# An antibody at the surface of a GntR-type domain

Our target was an HTH gntR-type domain-containing protein from Streptomycetaceae, possibly just one domain of a longer chain. The site centred on two helical stretches, where charged side chains mingled with hydrophobic ones, and took in neighbouring loops.

The target sequence: MPETPSGPRAPYMDVLDALLDEIKGKQPGDPIPSETVLSQRHGVARMTARRALGILRERGLIETRWGKGSFVAHPAEPGDESERQDG

The starting antibody Fv: VH: QVQLPESGPRLVKPSETLSLTCSVSGESVSNRINEWTWIRQHPGKGLEWIGNILYGFRPIYSPSLKTRLTISIDTSKNQFYLRLNSATAADTAVYYCARYRPPVDDPGSEALIFDVWGQGTTVTVSS VL: DIVMTQSPLSLPVTPGEPASISCRSSQSLLNSNGKSNLDWYLQKPGQSPQLLIYLASNRFSGVPDRFSGSGSGTYFTLKISRVEAEDVGVYYCMQHRQFPLTFGQGTKVEIK

Predicted structure:
């Protein structure tokens, strides 16, 4: 594959994984970093960050409101994270 | 080469639970580039999406089946499952598992596609 | 739910002739990037579905160039420029603009 990275995975996949980890710690309505922030944070081209965000949007995990940014969209299961907190 | 064979009982009695397994080979079921999907096809009819699961997240279910439906992942066996409670004759179908991911060879695309399908397994719900 | 309606439902063809299948959605499939979230699948007799076209017009890897897709928004067309015997089966359009993901009823293509 021409986009196969010199390392084990394409750069957008690393951004995607990091965003998935971030979303798991958030609630619906919480903000998601912008393309620019992700590009700077991960040292990738802005289009690479945009691809990762687009995949999350197509999965229904985030939504984007024009001029307001992107936000977590997928609701937590009732009793998921809160009822599994044993402490 | 990724393969997704389905398995499970071919005959299920009404009111019992329909349970199917998709065995993933050629990559990890925990790879978060992929969503894992169940799709079914009723006799002589078209395709119906059942649900998607992404490792580490709760599944997204078809609204018509949601109250009876559980999809889950077992990373130690590299499998994902379909469980449909309170089966009726209307659940008789060929069941497919599929991989839902971005196209490998289109780096500019944000699309998600079903690029790999299992061979399908027929389940009959009958007395 | 977005309803996907295919036409025709049955399409007898002569090898070497062109074929055309249409697909209409009850709502626009345009995404924020101006692409339509519409894919085409073929299910050959006795086989699992296989992807032909994604985002209305992109041929999937390994799909012969006699297959082409077009359209945007709510109306889409799959064309086969010269039908071959191996092209028989049921063709499905599918939308992924919103959940639940939904398919058209299928168009059965068969040799006359």
């Amino acid at each position: 594959m021409p986009e196969t990275p010199s390392g084990p995975r394409a750069p957008y996949m690393d951004v995607l994984d990091a965003l998935l980890d971030e979303i798991k710690g958030k609630q619906p309505g919480d903000p998601i970093p912008s393309e620019t922030v992700l590009s700077q944070r991960h040292g990738v081209a802005r289009m690479t960050a945009r691809r990762a965000l687009g995949i999350l949007r197509e999965r229904g995990l985030i939504e984007t409101r024009w001029g307001k940014g992107s936000f977590v969209a997928h609701p937590a299961e009732p009793g998921d994270e809160s009822e599994r907190q044993d402490g | 080469q990724v393969q997704l064979p389905e398995s499970g009982p071919r005959l299920v009695k009404p009111s019992e639970t329909l349970s199917l397994t998709c065995s993933v080979s050629g990559e990890s079921v925990s790879n978060r580039i992929n969503e894992w999907t169940w799709i079914r096809q009723h006799p002589g009819k078209g395709l119906e999406w059942i649900g998607n699961i992404l490792y580490g997240f709760r599944p997204i279910y078809s609204p018509s089946l949601k109250t009876r439906l559980t999809i889950s992942i077992d990373t130690s066996k590299n499998q994902f499952y379909l469980r449909l409670n309170s089966a009726t004759a209307a659940d008789t179908a060929v069941y497919y598992c599929a991989r839902y991911r971005p196209p490998v060879d289109d780096p500019g695309s944000e699309a998600l596609i079903f690029d790999v399908w299992g061979q399908g397994t027929t389940v009959t719900v009958s007395s | 739910d977005i309803v996907m309606t295919q036409s025709p439902l049955s399409l007898p063809v002569t090898p070497g002739e062109p074929a055309s299948i249409s697909c209409r959605s009850s709502q626009s499939l345009l995404n924020s990037n101006g692409k339509s979230n519409l894919d085409w699948y073929l299910q050959k007799p006795g086989q699992s579905p296989q992807l032909l076209i994604y985002l209305a017009s992109n041929r999937f890897s390994g799909v012969p160039d006699r297959f082409s897709g077009s359209g945007s928004g709510t109306y889409f067309t799959l064309k086969i420029s010269r039908v071959e015997a191996e092209d028989v089966g049921v063709y499905y359009c599918m939308q992924h603009r919103q959940f639940p993901l939904t398919f058209g009823q299928g168009t059965k293509v068969e040799i006359k």

Numbering ran sequentially along each chain. Antibody residues are labelled heavy or light, and the partners they touched belong to the target. Every structure, and every verdict on binding, came from computation rather than measurement. Each variant was built on the best design so far, the incumbent, and compared with it.

## The heavy CDR3 loop

We began with heavy p.Glu110Gln, at a glutamate that lay against the target's Arg51. The result was a large predicted loss, and the variant could not be placed reliably. Glutamine keeps the shape but drops the charge, so attraction to this arginine-rich helix may have mattered, even without a salt bridge.

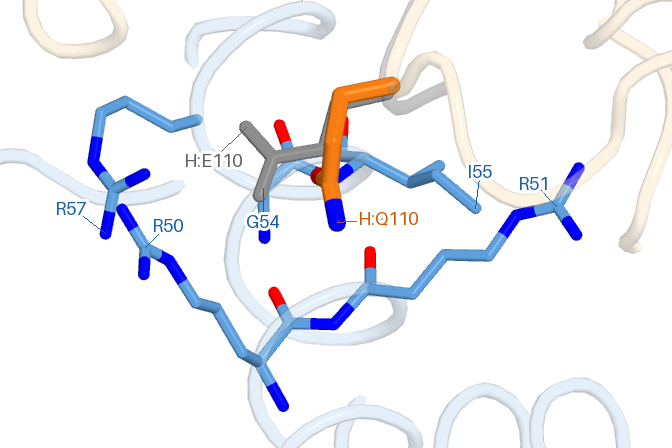
Heavy p.Glu110Gln on the incumbent's pose near Arg50 and Arg51, with the old side chain gray, the new one orange and target residues blue. Each close-up shows one of several predicted models, with close polar atoms joined by dashes; the text goes by what most predictions agree on, which may be fewer bonds.

Heavy p.Leu112Val shortened a side chain that rested on Glu58 and Arg59. Predicted binding held level, and the incumbent stayed. Valine kept Glu58 and traded Arg59 for Ile55, which suggested room for either aliphatic residue.

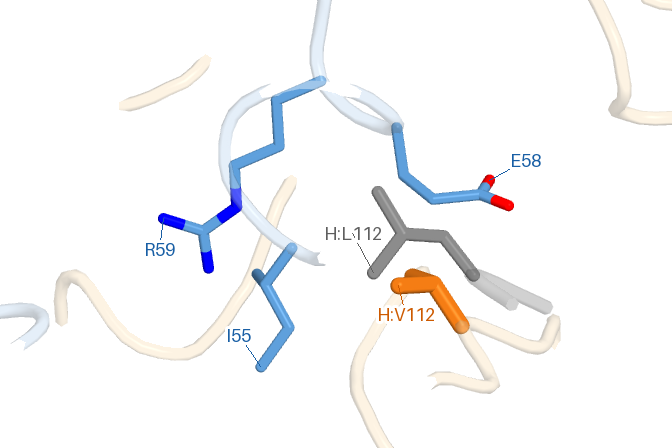
Heavy p.Leu112Val beside Ile55, Glu58 and Arg59.

## Around the heavy CDR2 loop

Heavy p.Arg58Asp reversed the charge of a residue that leaned on Pro75 and Glu77 and made a backbone hydrogen bond to His74. A large predicted loss followed, with no trustworthy pose. The target's nearby Glu77 and Asp80 could plausibly have repelled another acid.

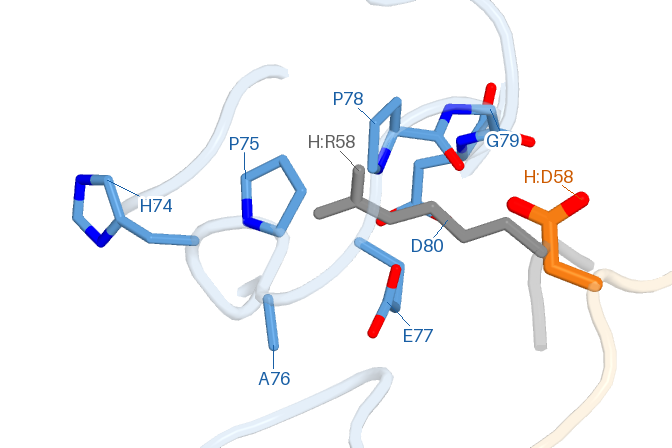
Heavy p.Arg58Asp with the target stretch from His74 to Asp80.

Heavy p.Arg58Gly removed that same side chain, while light p.Asn33Asp altered a residue that grazed Arg50. Together they brought a steep predicted loss and left the complex uncertain. Glycine might have loosened the loop, but either edit could have been responsible.

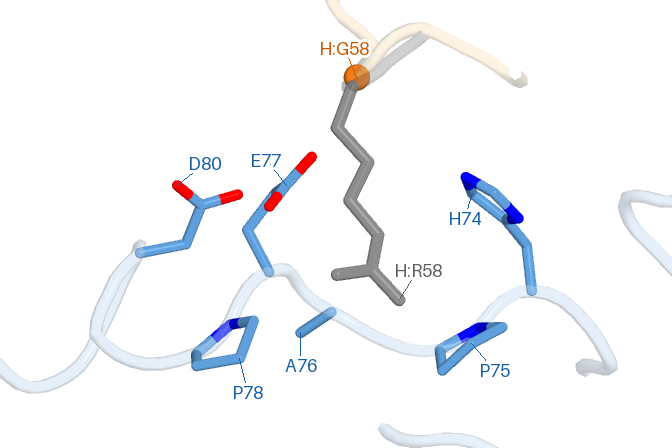
Heavy p.Arg58Gly on the incumbent's pose, near His74, Pro75 and Glu77.

Next door, heavy p.Phe57Glu replaced a ring nestled among Leu20, Ile23, Lys24 and Leu61. Here the predicted loss was severe. No dependable pose emerged, probably because a carboxylate is costly to bury in a largely hydrophobic patch, even with a lysine nearby.

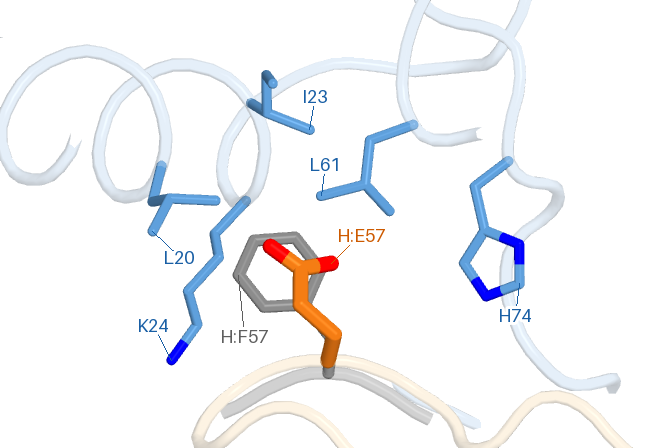
Heavy p.Phe57Glu on the incumbent's pose, among Leu20, Ile23, Lys24 and Leu61.

Heavy p.Phe57Ala cut the same ring back to a methyl group, and light p.Asn37Gln lengthened a residue hydrogen-bonded to Glu58. The pair produced a large predicted loss, without a settled placement. An underfilled patch and a displaced hydrogen bond were both reasonable suspects.

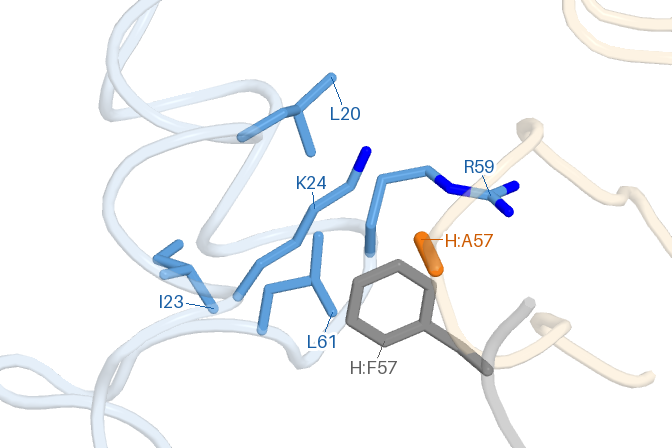
Heavy p.Phe57Ala facing Leu20, Ile23, Lys24 and Leu61.

## Across the heavy and light loops

Heavy p.Asp105Asn neutralised a CDR3 residue that had no persistent contact with the target. It gave a large predicted loss, and the pose became unclear. The contacts did not explain this, though the aspartate may have supported the loop's shape or its overall charge.

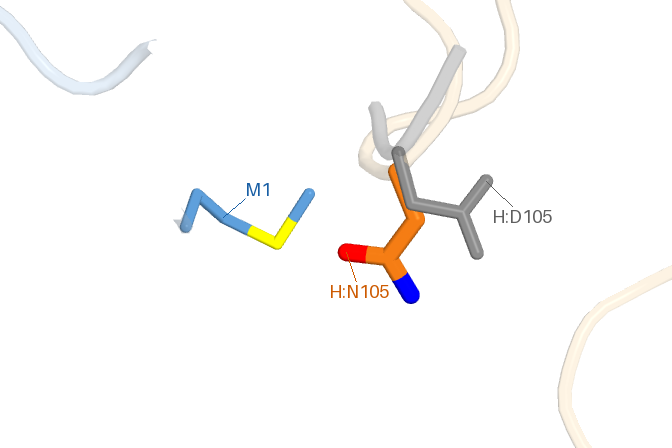
Heavy p.Asp105Asn on the incumbent's pose, near Met1.

Heavy p.Asn34His and heavy p.Gly56Asn enlarged residues that just brushed Arg59 and Lys24, respectively. This combination suffered a large predicted loss and found no convincing pose. Crowding was one possibility, and another was that the CDR2 turn needed glycine's backbone freedom.

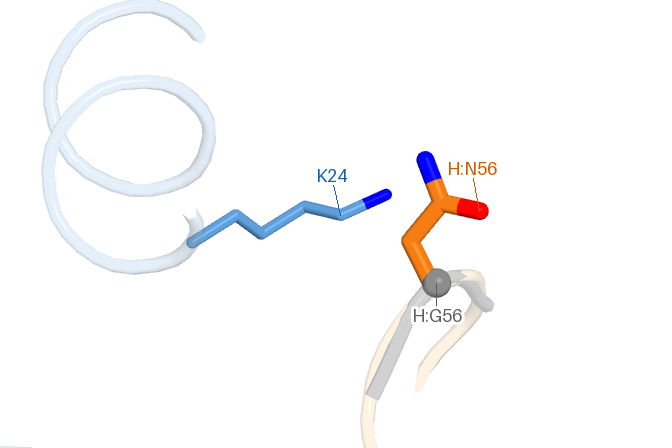
Heavy p.Gly56Asn on the incumbent's pose, beside Lys24.

Light p.Phe99Leu exchanged a ring lying over Arg59 and Gly60 for an aliphatic group. There was no appreciable predicted change, so we kept the incumbent. Leucine only skimmed Glu58, Arg59 and Gly60, and heavy Leu54 and Leu112 both lost their contact with Arg59. Apparently this packing was dispensable.

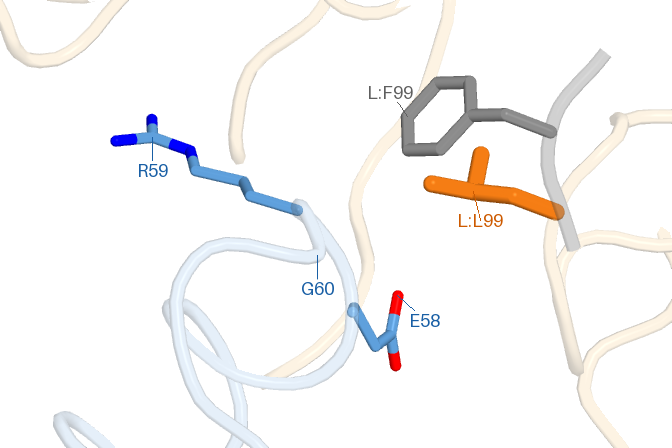
Light p.Phe99Leu alongside Glu58, Arg59 and Gly60.

Heavy p.Arg32Thr replaced an arginine that formed salt bridges with Asp17 and Asp21, touched Leu20, and hydrogen-bonded to Arg59 and the backbone of Asp17. With it came heavy p.Arg58Tyr, at the residue meeting His74, Pro75 and Glu77. The predicted loss was large, and no reliable complex was obtained. Threonine could not have supplied those salt bridges, a likely cost, although the tyrosine was never tested separately.

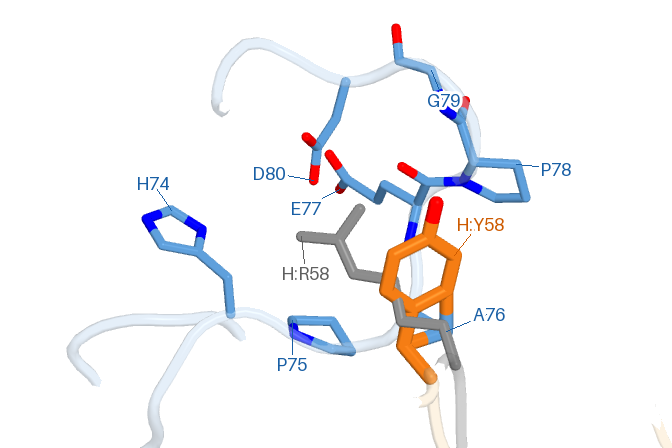
Heavy p.Arg58Tyr beside His74, Pro75 and Glu77.

Heavy p.Ala111Ser added a hydroxyl to a CDR3 residue with no regular partner on the target. This was a clear predicted gain, and the variant became the incumbent. Serine lightly touched Glu58, while heavy Ile33 picked up Tyr12 and heavy Leu112 let go of Arg59. So faint a new contact hardly explained the gain; perhaps a small polar group helped the loop settle.

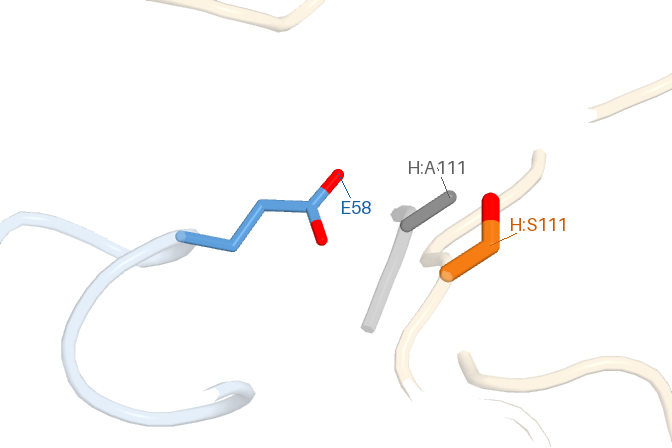
Heavy p.Ala111Ser near Glu58.

With heavy Ser111 carried forward, heavy p.Ile33Thr changed a residue that sat against Tyr12 and Met13 and made a backbone hydrogen bond to Arg59. Alongside it, heavy p.Tyr100Asn replaced a ring that grazed Glu58. A major predicted loss resulted, with the placement unresolved. Both edits swapped nonpolar bulk for smaller polar groups, which could have weakened the interface or the loops' internal support.

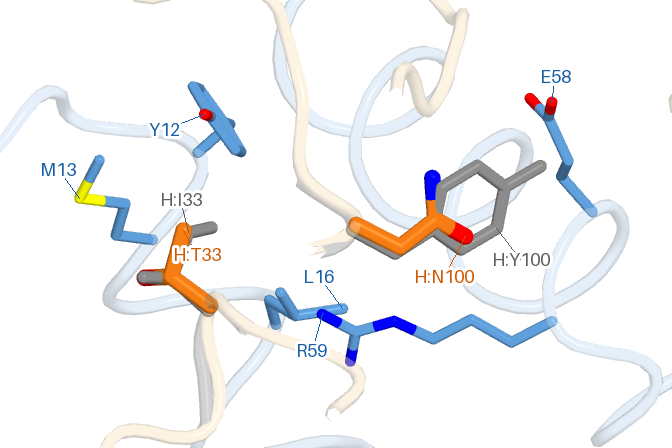
Heavy p.Ile33Thr and p.Tyr100Asn on the incumbent's pose, with Tyr12, Met13, Glu58 and Arg59.

Heavy p.Phe57Leu revisited the ring in the Leu20, Ile23, Lys24 and Leu61 patch, together with light p.Ser32Phe, at a residue in glancing contact with Arg57. The verdict was a large predicted loss, again without a credible pose. Leucine may have filled the patch less well, or the new light-chain ring may have crowded the edge.

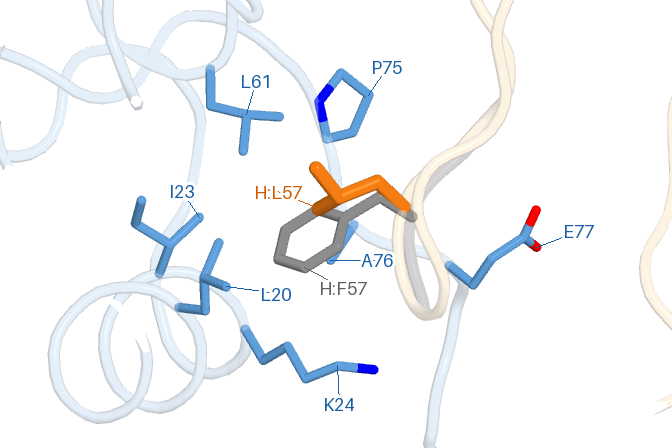
Heavy p.Phe57Leu on the incumbent's pose, facing Leu20, Ile23, Lys24 and Leu61.

Heavy p.Arg58Gln changed an arginine that, in this incumbent, no longer held any steady target contact. Its companion, heavy p.Gly108Glu, sat where glycine brushed Arg51. The two delivered a clear predicted gain and formed the new incumbent. The pose shifted, and heavy Ile33 released Tyr12. Heavy Gln58 had no lasting partner, and heavy Glu108 still only brushed Arg51. Extra negative charge near that arginine might have helped, but neither edit could be credited alone.

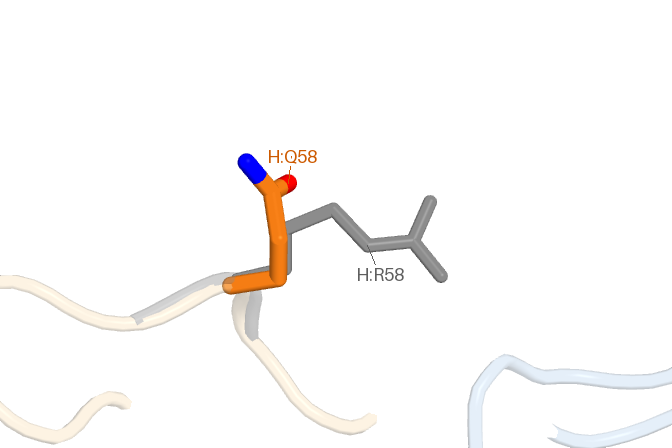
Heavy p.Arg58Gln, with the old binder laid onto the new pose and no target residue close enough to draw.

## The CDR3 loops around Glu58 and Arg51

The incumbent now carried heavy Gln58, Glu108 and Ser111. Heavy p.Tyr100Glu and heavy p.Ser111Gly altered residues that each lightly touched Glu58. They incurred a large predicted loss. The antibody adopted a different pose, with the new glutamate salt-bridged to Arg84 and the glycine out of steady contact. Repulsion from Glu58 or a floppier loop might have undone the earlier arrangement.

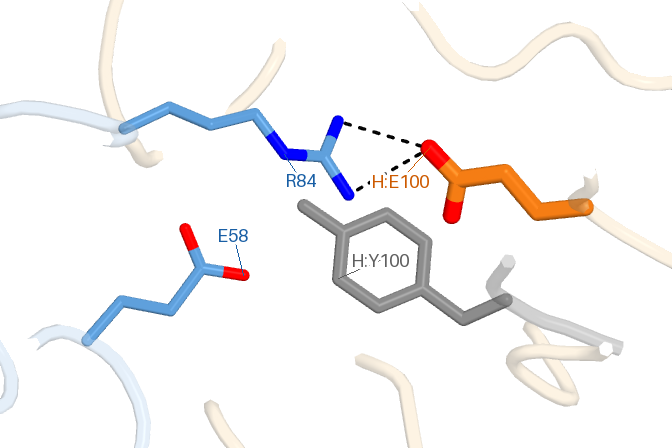
Heavy p.Tyr100Glu with Glu58 and Arg84.

Heavy p.Ser111Lys put a positive charge where serine had grazed Glu58, and light p.Arg97Tyr replaced a residue that skimmed Gln85 and Asp86. The outcome was a large predicted loss. Lysine did lie against Glu58 and form a salt bridge, while tyrosine made no stable contact. The bridge was evidently not enough; lysine's bulk or the missing arginine near the acidic tail may have outweighed it.

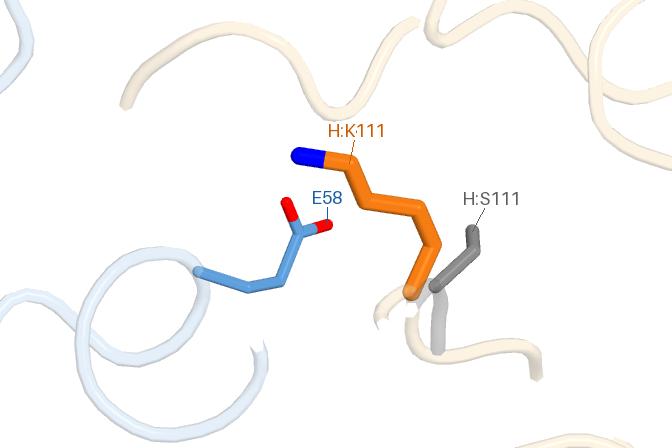
Heavy p.Ser111Lys beside Glu58.

Light p.His96Phe replaced a histidine that hydrogen-bonded to Glu58. This single edit caused a large predicted loss. Phenylalanine merely grazed Glu58, the pose shifted, and heavy Leu54 left Arg59. Light Asn37 gained a hydrogen bond to Glu58, but that apparently could not make up for placing a nonpolar ring beside the carboxylate.

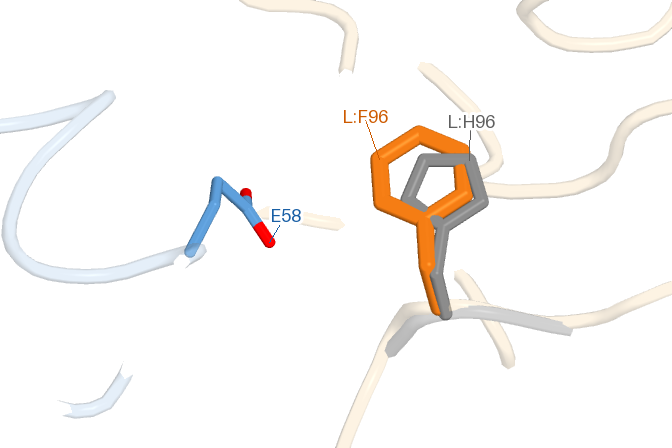
Light p.His96Phe near Glu58, with the old binder laid onto the new pose.

Heavy p.Pro107Glu changed a proline that rested on Met1 and made a backbone hydrogen bond to Arg51, while heavy p.Leu112Gln changed the leucine against Glu58. We saw a large predicted loss. Glutamate kept the Arg51 bond but met Ala10 instead of Met1, and glutamine touched Ile55 and Glu58. The pose shifted, and heavy Arg32 lost its hydrogen bond to the Asp17 backbone. Losing either proline's rigidity or leucine's hydrophobicity could have unsettled the loop.

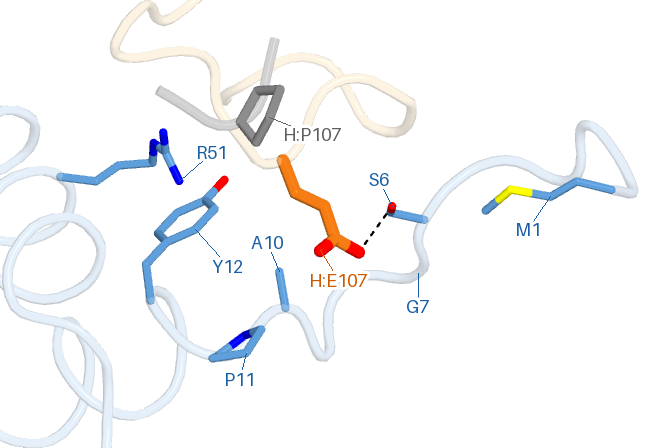
Heavy p.Pro107Glu near Met1, Ala10 and Arg51.

## The whole interface

The best design overall carried heavy p.Arg58Gln, p.Gly108Glu and p.Ala111Ser, with the light chain unchanged. It represented a large predicted gain over the start, though its modelled interface was only moderately certain.

Its sequence: VH: QVQLPESGPRLVKPSETLSLTCSVSGESVSNRINEWTWIRQHPGKGLEWIGNILYGFQPIYSPSLKTRLTISIDTSKNQFYLRLNSATAADTAVYYCARYRPPVDDPESESLIFDVWGQGTTVTVSS VL: DIVMTQSPLSLPVTPGEPASISCRSSQSLLNSNGKSNLDWYLQKPGQSPQLLIYLASNRFSGVPDRFSGSGSGTYFTLKISRVEAEDVGVYYCMQHRQFPLTFGQGTKVEIK

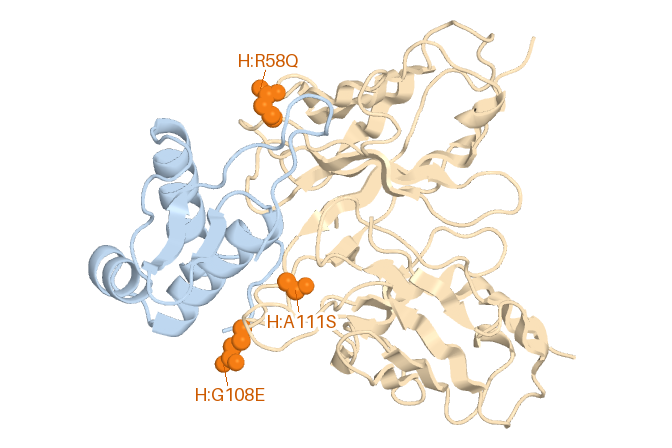
The final complex, with the target pale blue, the antibody pale orange and side chains that differ from the start as orange spheres.

So what did this target want? The predictions favored an aromatic ring at heavy 57 for the patch around Leu20, Ile23 and Leu61, and a hydrogen-bonding histidine at light 96 for Glu58. They also kept heavy Arg32 against Asp17 and Asp21 and heavy Ile33 against Met13, although those were edited only in pairs.

In heavy CDR3, they favored acids at 105 and 110 and a small polar serine at 111. Heavy Asp106, Pro107 and Ser109 held Arg51 through backbone hydrogen bonds, heavy Pro102 covered Tyr12 and Ile55, and heavy Arg101 paired with Glu3. Glutamine at heavy 58 and glutamate at heavy 108 were favored as a pair, while valine at heavy 112 and leucine at light 99 were tolerated.

The predictions argued against acids at heavy 57 or 58, against neutralising heavy Asp105 or Glu110, and against a nonpolar ring at light 96. They also cautioned against trusting a new salt bridge by itself, since both variants whose edited residues made one were large predicted losses.